# Antibody substitutions against a rhodanese-related sulfurtransferase

The target was a rhodanese-related sulfurtransferase from Rhodospirillales.

Target sequence (residues written without a prefix): MFGWFTNPAAEATLAAHVKLTAPRTIMQWIEDDSVVIVDVREENEWASAHIPGATLMPLSRFNPAAVPVDSSKRLVFHCQSGMRCGMAAAKMVEAGFDGEINRMEGGLMGWRMQGGKIATS

Starting antibody Fv (heavy chain H:, light chain L:, each numbered sequentially): VH: QVQLVQSGAEVKKPGASVKVSCKASGYTFTKYGIHWVRQAPGQGLEWMGYIDPKDGSTKYAQNFQDRVTMTRDTSISTAYMELSRLRSDDTAVYYCARDFSLSEDEENGYWGQGTTVTVSS VL: DIVMSQSPSSLSASVGDRVTITCKSSQSLLNDIININGLAWYQQKPGKSPKLLIYWGSVRLSGVPDRFSGSGSGTDFTLTISSLQPEDFATYYCQQDLGEVTFGQGTKLEIK

In silico complex, binder last:
């Protein structure tokens, strides 16, 4: 694997756009109807437990252009533990997305630990 | 399908130069960088540098900076690596490899077949 | 430069064995902005170009058998083959791309 992290300009762009955001903050944004939440896990993970109102966009077939961006709302990516959402954020930045990207701290695990609402399929 | 096809084996004398070609097909040549990696007989892998085909910009490994030149010809989708002032310890297989793509539609891990360069008096 | 040290340098194992290869970097490979390690694992068979198996420390490339797994973060990384197959005879390399690209010295896996 070559070259992605060796470019100082690319890393500075990541730092300018990508934030790590606590689940409690994202809960407040849900209450304010001020957030788009994208779940980058796979369909079977989503079916067993997911955040009500999140959009499923599995990382295995993730298309940055298809992300439902709303300039009036925050954009949040989450996965199970917080790892896969970093990959989605990297894909968005590489595709030229110029807005703020929030990664949910701890993913769905962190969300559940803080008492977040869960739906099933 | 992505392919990187390299030029054939070369035998050189000490003090000469060698220029290895890497012809890309199956993708947009200017979209991804090309890296050069060599491997001496019975030894590990050594990164030499890369070229961005879009603008021709390069980054060379410190050990090669005085002797390597990487170029490309976008009209024939071909990258080149030239190593000058050859020594017997430059005897190696030279590989080209493509940048990792974050795009869903592309496979990764593309390497050329290797070009054997033998430097002997 | 970031130095990559592999252990062991070589090993022999039987078909069906669990094999573990370790890689240690002289500095952290974690990019904490996106929580991704710039660490890859390659397989190389004699006379062939290297084959990418694992990237970002733990992500298996499409088409790589699920007996291959990567784990670890920061400075300590592990490649595990859960049930060794005859076709797994090869040399394995770790590689980082946070700085000037460097590879580990390789681990030669021989099958008894």
């Amino acid at each position: 694997m070559f070259g992605w992290f060796t470019n100082p300009a690319a890393e500075a762009t990541l730092a300018a756009h990508v934030k790590l955001t606590a689940p409690r903050t994202i809960m407040q944004w849900i209450e304010d109807d001020s957030v788009v939440i994208v779940d980058v896990r796979e369909e079977n993970e989503w079916a067993s437990a997911h955040i009500p109102g999140a959009t499923l966009m599995p990382l295995s077939r993730f298309n940055p252009a298809a992300v439902p961006v709303d300039s009036s709302k925050r954009l949040v990516f989450h996965c199970q533990s917080g790892m896969r959402c970093g990959m989605a954020a990297a894909k968005m930045v590489e595709a030229g997305f110029d807005g703020e990207i929030n990664r949910m701290e701890g993913g769905l695990m962190g969300w559940r630990m803080q008492g977040g609402k869960i739906a099933t399929s | 399908q992505v392919q990187l096809v390299q030029s054939g084996a070369e035998v050189k004398k000490p003090g000469a130069s060698v220029k290895v070609s890497c012809k890309a097909s199956g993708y947009t040549f200017t979209k991804y960088g090309i890296h050069w990696v060599r491997q001496a007989p019975g030894q590990g892998l050594e990164w030499m540098g890369y070229i961005d085909p879009k603008d021709g910009s390069t980054k060379y490994a410190q050990n090669f900076q005085d002797r390597v030149t990487m170029t490309r010809d976008t009209s024939i989708s071909t990258a080149y690596m030239e190593l000058s002032r050859l020594r017997s310890d430059d005897t190696a297989v030279y590989y080209c490899a493509r940048d990792f793509s974050l795009s869903e539609d592309e496979e990764n891990g593309y390497w050329g077949q290797g070009t054997t360069v033998t430097v002997s008096s | 430069d970031i130095v990559m040290s592999q252990s062991p340098s070589s090993l022999s194992a039987s078909v069906g064995d669990r094999v573990t290869i370790t890689c240690k970097s002289s500095q952290s490979l974690l990019n904490d902005i996106i929580n991704i390690n710039g660490l890859a694992w390659y397989q190389q068979k004699p006379g062939k170009s290297p084959k990418l198996l694992i990237y970002w420390g733990s992500v298996r490339l499409s088409g790589v058998p699920d007996r291959f797994s990567g784990s670890g973060s920061g400075t300590d990384f592990t490649l595990t083959i859960s049930s060794l197959q005859p076709e797994d005879f090869a040399t394995y390399y770790c590689q980082q791309d946070l700085g000037e690209v460097t590879f580990g010295q390789g681990t030669k896996l021989e099958i008894k």

All structures and binding outcomes here were predicted by computer, not measured.

## 1. L:E100T

L:E100T gave a better predicted binder and was kept. The glutamate in CDR-L3 had no stable target contact, and threonine only grazed target T6. Nearby, however, L:D97 gained packing against target F5, and L:G99 formed a backbone hydrogen bond with it. The shorter, uncharged side chain may have helped the loop settle against the target.

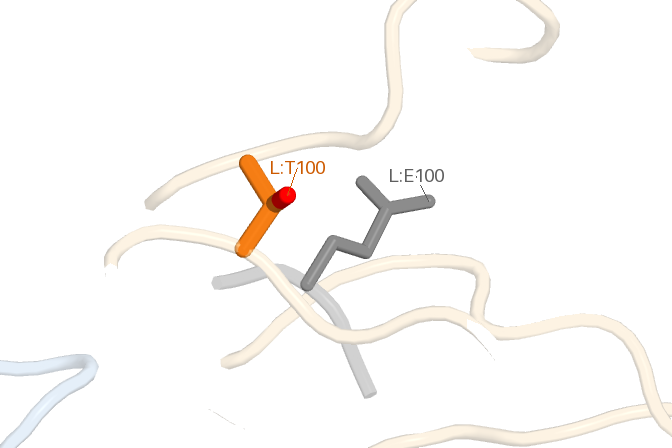
L:E100T, with the old side chain gray and the new one orange; target residues, blue in other close-ups, were too distant to draw. Only one of the repeated predictions is pictured each time, with dashes for its possible hydrogen bonds; only those that persist from model to model count as bonds in the text.

## 2. H:E106N/L:G38A

Per the model, H:E106N/L:G38A probably boosted affinity, and both substitutions were carried forward. In CDR-L1, alanine packed against target F5, which glycine had only brushed. Neither residue at H:106 in CDR-H3 held a steady contact. Elsewhere, H:D99 gained packing with target G3, while L:I36 lost target M87. The added methyl plausibly filled a small gap, but neither substitution was tested alone.

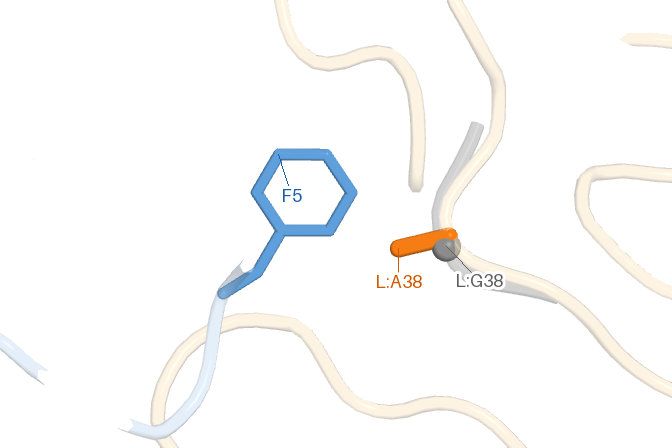
L:G38A with target F5.

## 3. L:I34Y

Mutant L:I34Y was predicted to be strongly affinity-reducing and was discarded. In CDR-L1, isoleucine had rested against target F5, L14 and G86. Tyrosine kept the first two, exchanged G86 for V18 and hydrogen-bonded to the L14 backbone, while neighbouring L:I33 lost its packing with L14. The ring was probably too bulky for this hydrophobic patch, despite the extra bond.

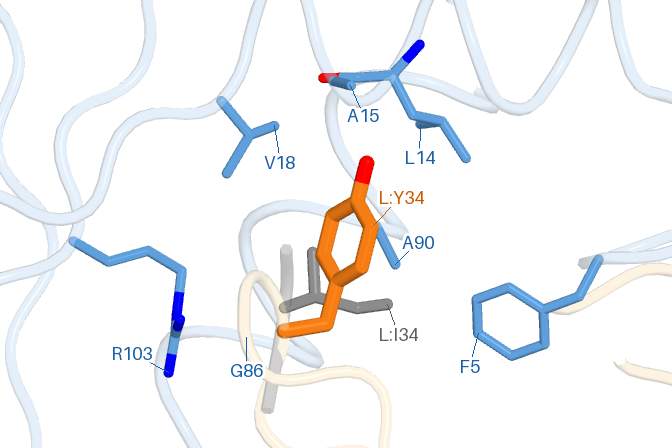
L:I34Y with target residues including F5, L14, V18 and G86.

## 4. L:Y55T/L:L98D

L:Y55T/L:L98D made a worse predicted binder than the best design so far and was dropped. Framework position L:55 still contacted target M1 as threonine. In CDR-L3, leucine had packed against target F5, whereas aspartate scarcely reached it, and H:L102 also lost packing with target K91. A carboxylate is a poor partner for a phenyl ring, though either substitution could have caused the decline.

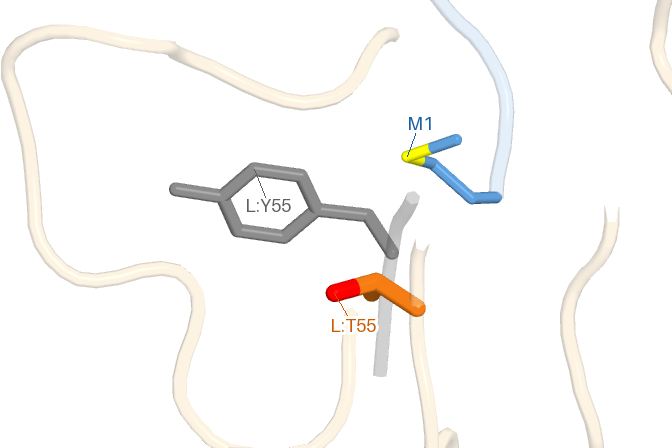
L:Y55T with target M1.

## 5. H:L102E

According to the model, H:L102E probably lowered affinity sharply, and leucine stayed. This CDR-H3 leucine had packed against target W4, A90 and K91, with its backbone hydrogen-bonded to target E94. The glutamate could not be placed reliably, so its contacts were unknown. Putting a charge into a site of nonpolar packing was one plausible cost.

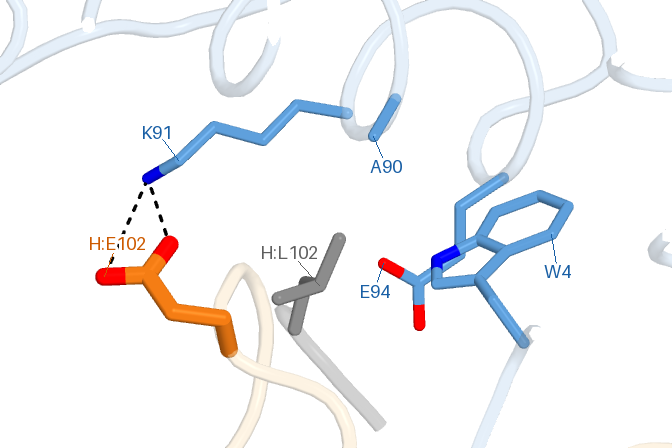
H:L102E with target W4, A90, K91 and E94.

## 6. L:D97L

Mutant L:D97L was computed to be affinity-reducing and was set aside. The CDR-L3 aspartate had shared a backbone hydrogen bond with target T6. Leucine instead packed against target M1 and F5, while H:D99 lost packing with target F2 and L:A40 with M1. The larger, nonpolar side chain may have gained its contacts at the expense of other residues.

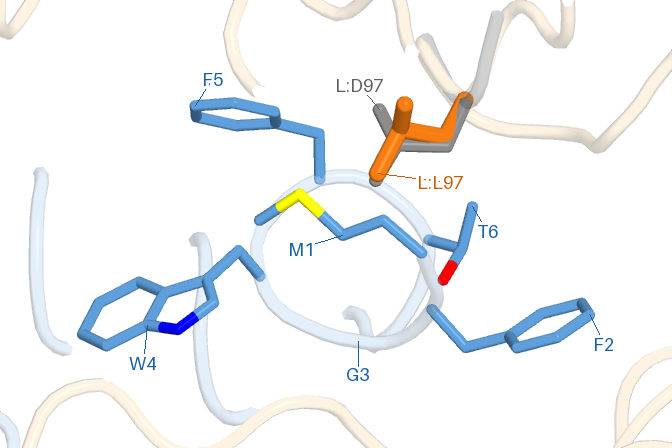
L:D97L with target residues M1 through T6.

## 7. H:Y50F

H:Y50F produced a better predicted binder, which became the best design so far. Both rings at this CDR-H2 position lay against target N7. With the hydroxyl gone, H:K59 hydrogen-bonded to the target T6 backbone, and L:D97 switched its bond from T6 to the target G3 backbone, although L:A38 lost packing with target F5. The benefit may have come from these rearranged polar contacts.

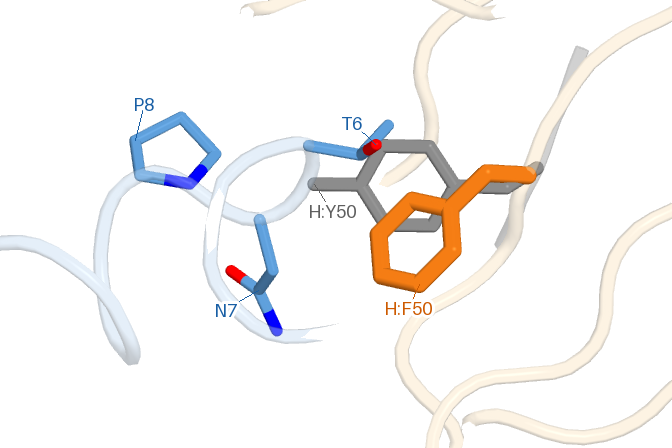
H:Y50F with target T6, N7 and P8.

## 8. L:I33L

The model suggested that L:I33L probably lowered affinity, so it was not kept. In CDR-L1, leucine preserved isoleucine's packing with target L14, A15 and V18 and its backbone bond to target R103, but no longer packed against target E11. Contacts elsewhere were both gained and lost. Because the two residues are isomers, the result suggested that branching mattered on this helical surface.

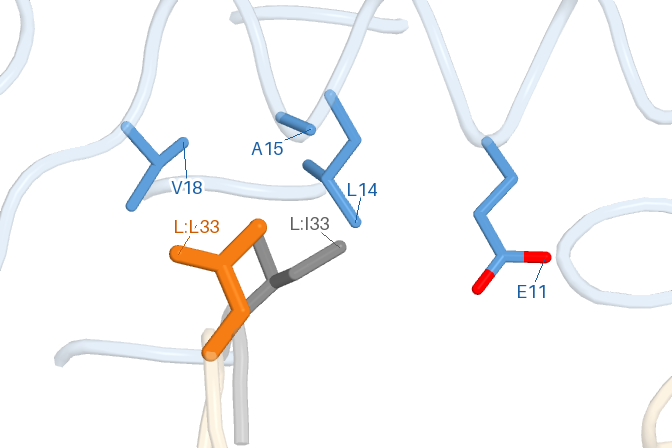
L:I33L with target E11, L14, A15 and V18.

## 9. H:F50Y/L:L98Y

Mutant H:F50Y/L:L98Y was classed as affinity-reducing in the prediction and was rejected. L:Y98 retained leucine's packing with target F5 and added a hydrogen bond to target E11. However, H:Y50 only skimmed target T6 and N7, where phenylalanine had packed against N7, and the bonds from H:D52 to N7 and H:K59 to T6 disappeared. Reversing the earlier H:Y50F gain might explain the result, leaving the effect of L:L98Y unresolved.

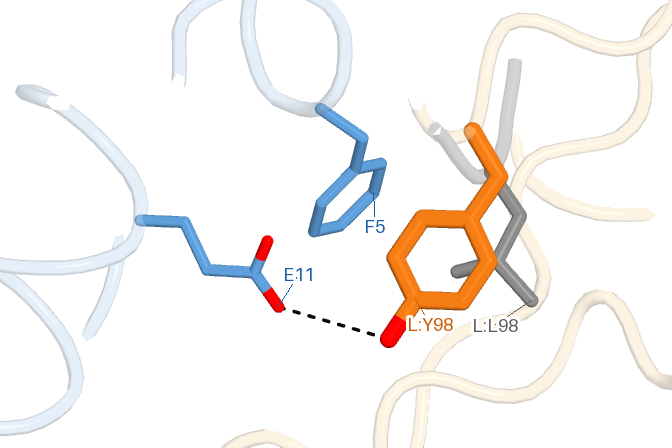
L:L98Y with target F5 and E11.

## 10. H:S101T/L:D97P

H:S101T/L:D97P yielded a far worse predicted binder and was discarded. In CDR-H3, serine's hydrogen bond to target E94 gave way to a marginal threonine contact. Proline packed against target M1 and F2 but lacked aspartate's bond to the target G3 backbone. CDR-H2 also lost contacts with target T6 and N7. Lost hydrogen bonds and proline's rigidity could both have contributed.

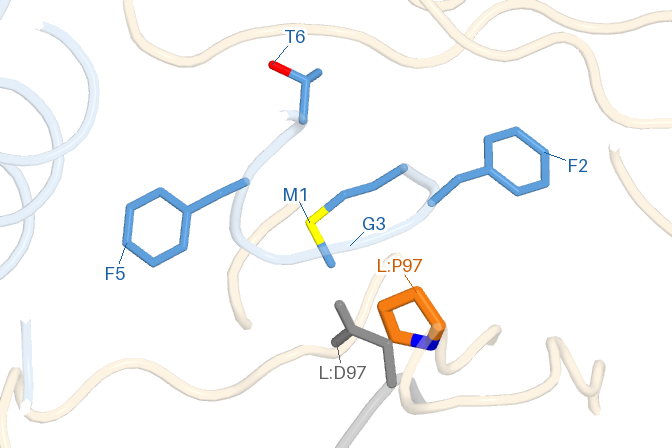
L:D97P with target M1, F2, G3, F5 and T6.

## 11. L:I36V

Per the model, L:I36V probably raised affinity, and it joined the best design so far. Valine, one carbon smaller, kept this CDR-L1 position against target F5. L:A38 regained packing with F5, H:D99 replaced L:D97 in bonding to the target G3 backbone, and L:L52 lost packing with target M1. The trimmed side chain may have let F5 sit more comfortably, although its own contacts did not explain the gain.

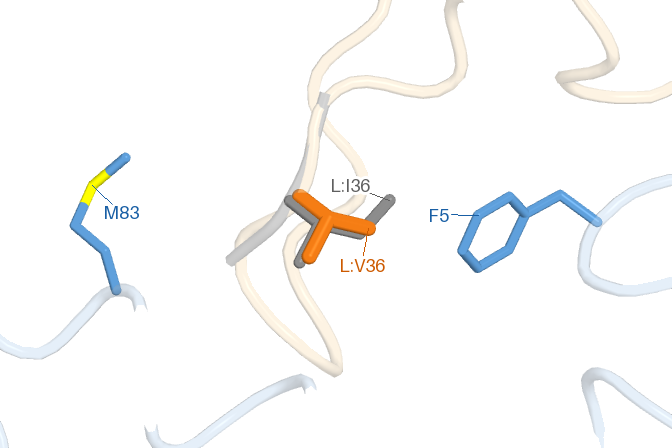
L:I36V with target F5 and M83.

## 12. H:L102E/L:Y55A

Mutant H:L102E/L:Y55A was modelled as strongly affinity-reducing and was dropped. Glutamate formed a salt bridge with target K91 but lost leucine's packing with target W4 and A90 and its backbone bonds to K91 and E94. L:A55 still contacted target M1, while H:D99 lost its hold on target F2 and G3. The alanine's effect was not isolated, but H:L102E alone had already fared far worse.

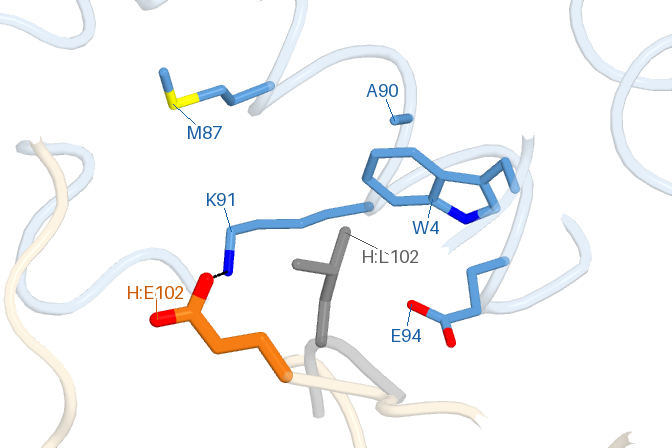
H:L102E with target W4, M87, A90, K91 and E94.

## 13. H:F100S

H:F100S left predicted binding about the same, and phenylalanine stayed. Serine preserved this CDR-H3 position's packing with target M1 and its backbone bonds to target F2 and W4. It added a hydrogen bond to the F2 backbone, while H:V37 lost packing with F2. The position appeared to work mainly through its backbone, making the ring dispensable.

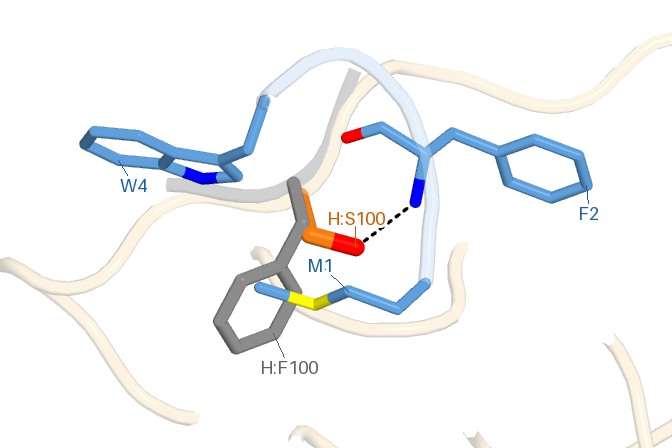
H:F100S with target M1, F2 and W4.

## 14. H:L102K

The model indicated that H:L102K probably reduced affinity greatly, and it was not retained. Of leucine's contacts, lysine kept only the packing with target K91, losing W4, A90 and the backbone bonds to K91 and E94. Since both charges fared badly here, lost hydrophobic fit was a likelier explanation than repulsion from K91 alone.

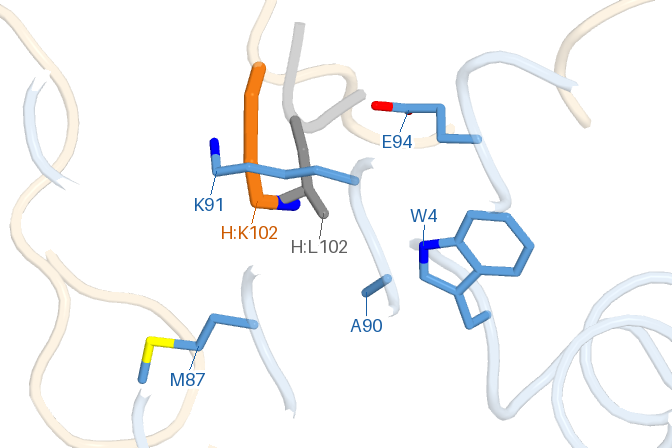
H:L102K with target W4, M87, A90, K91 and E94.

## The final design and the target's preferences

The best design overall came from mutant 11 and carried H:Y50F/H:E106N/L:I36V/L:G38A/L:E100T. Its predicted binding was far better than the starting design's, and its interface was modelled with confidence.

Final sequence: VH: QVQLVQSGAEVKKPGASVKVSCKASGYTFTKYGIHWVRQAPGQGLEWMGFIDPKDGSTKYAQNFQDRVTMTRDTSISTAYMELSRLRSDDTAVYYCARDFSLSEDNENGYWGQGTTVTVSS VL: DIVMSQSPSSLSASVGDRVTITCKSSQSLLNDIINVNALAWYQQKPGKSPKLLIYWGSVRLSGVPDRFSGSGSGTDFTLTISSLQPEDFATYYCQQDLGTVTFGQGTKLEIK

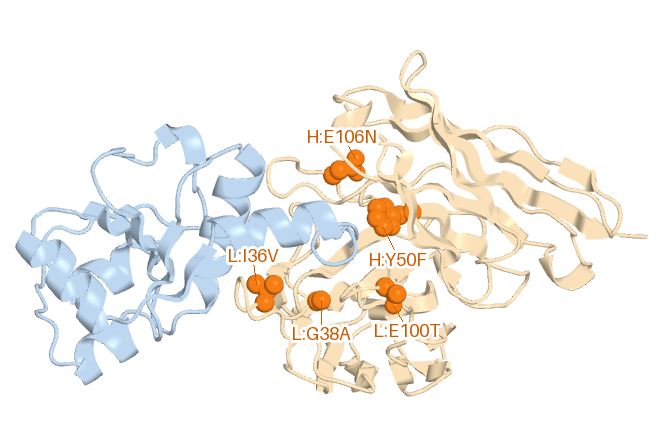
The final complex, with the target pale blue, the binder pale orange and side chains that differ from the start as orange spheres.

The predictions favored a binder that enclosed the target's N-terminal loop. Target M1 lay against L:Y55, L:W56 and L:Q95, and target F2 against H:H35, H:V37, H:W111 and L:V101. Around target F5, the favored design combined compact nonpolar residues, L:V36 and L:A38, with L:L98. Along the target's helices, the predictions favored branched hydrophobic side chains: isoleucine at L:33 and L:34, and leucine at H:102.

They also favored phenylalanine over tyrosine at H:50, alongside hydrogen bonds from H:D52 and H:K59, and threonine over glutamate at L:100. Small polar residues remained at L:97 and H:101, while H:100 accepted either phenylalanine or serine.

By these predictions, the things to avoid were a charge at H:102, a bulky ring at L:34, altered branching at L:33, and leucine or possibly proline at L:97. A new hydrogen bond or salt bridge did not rescue the mutants that fared worse after losing existing packing.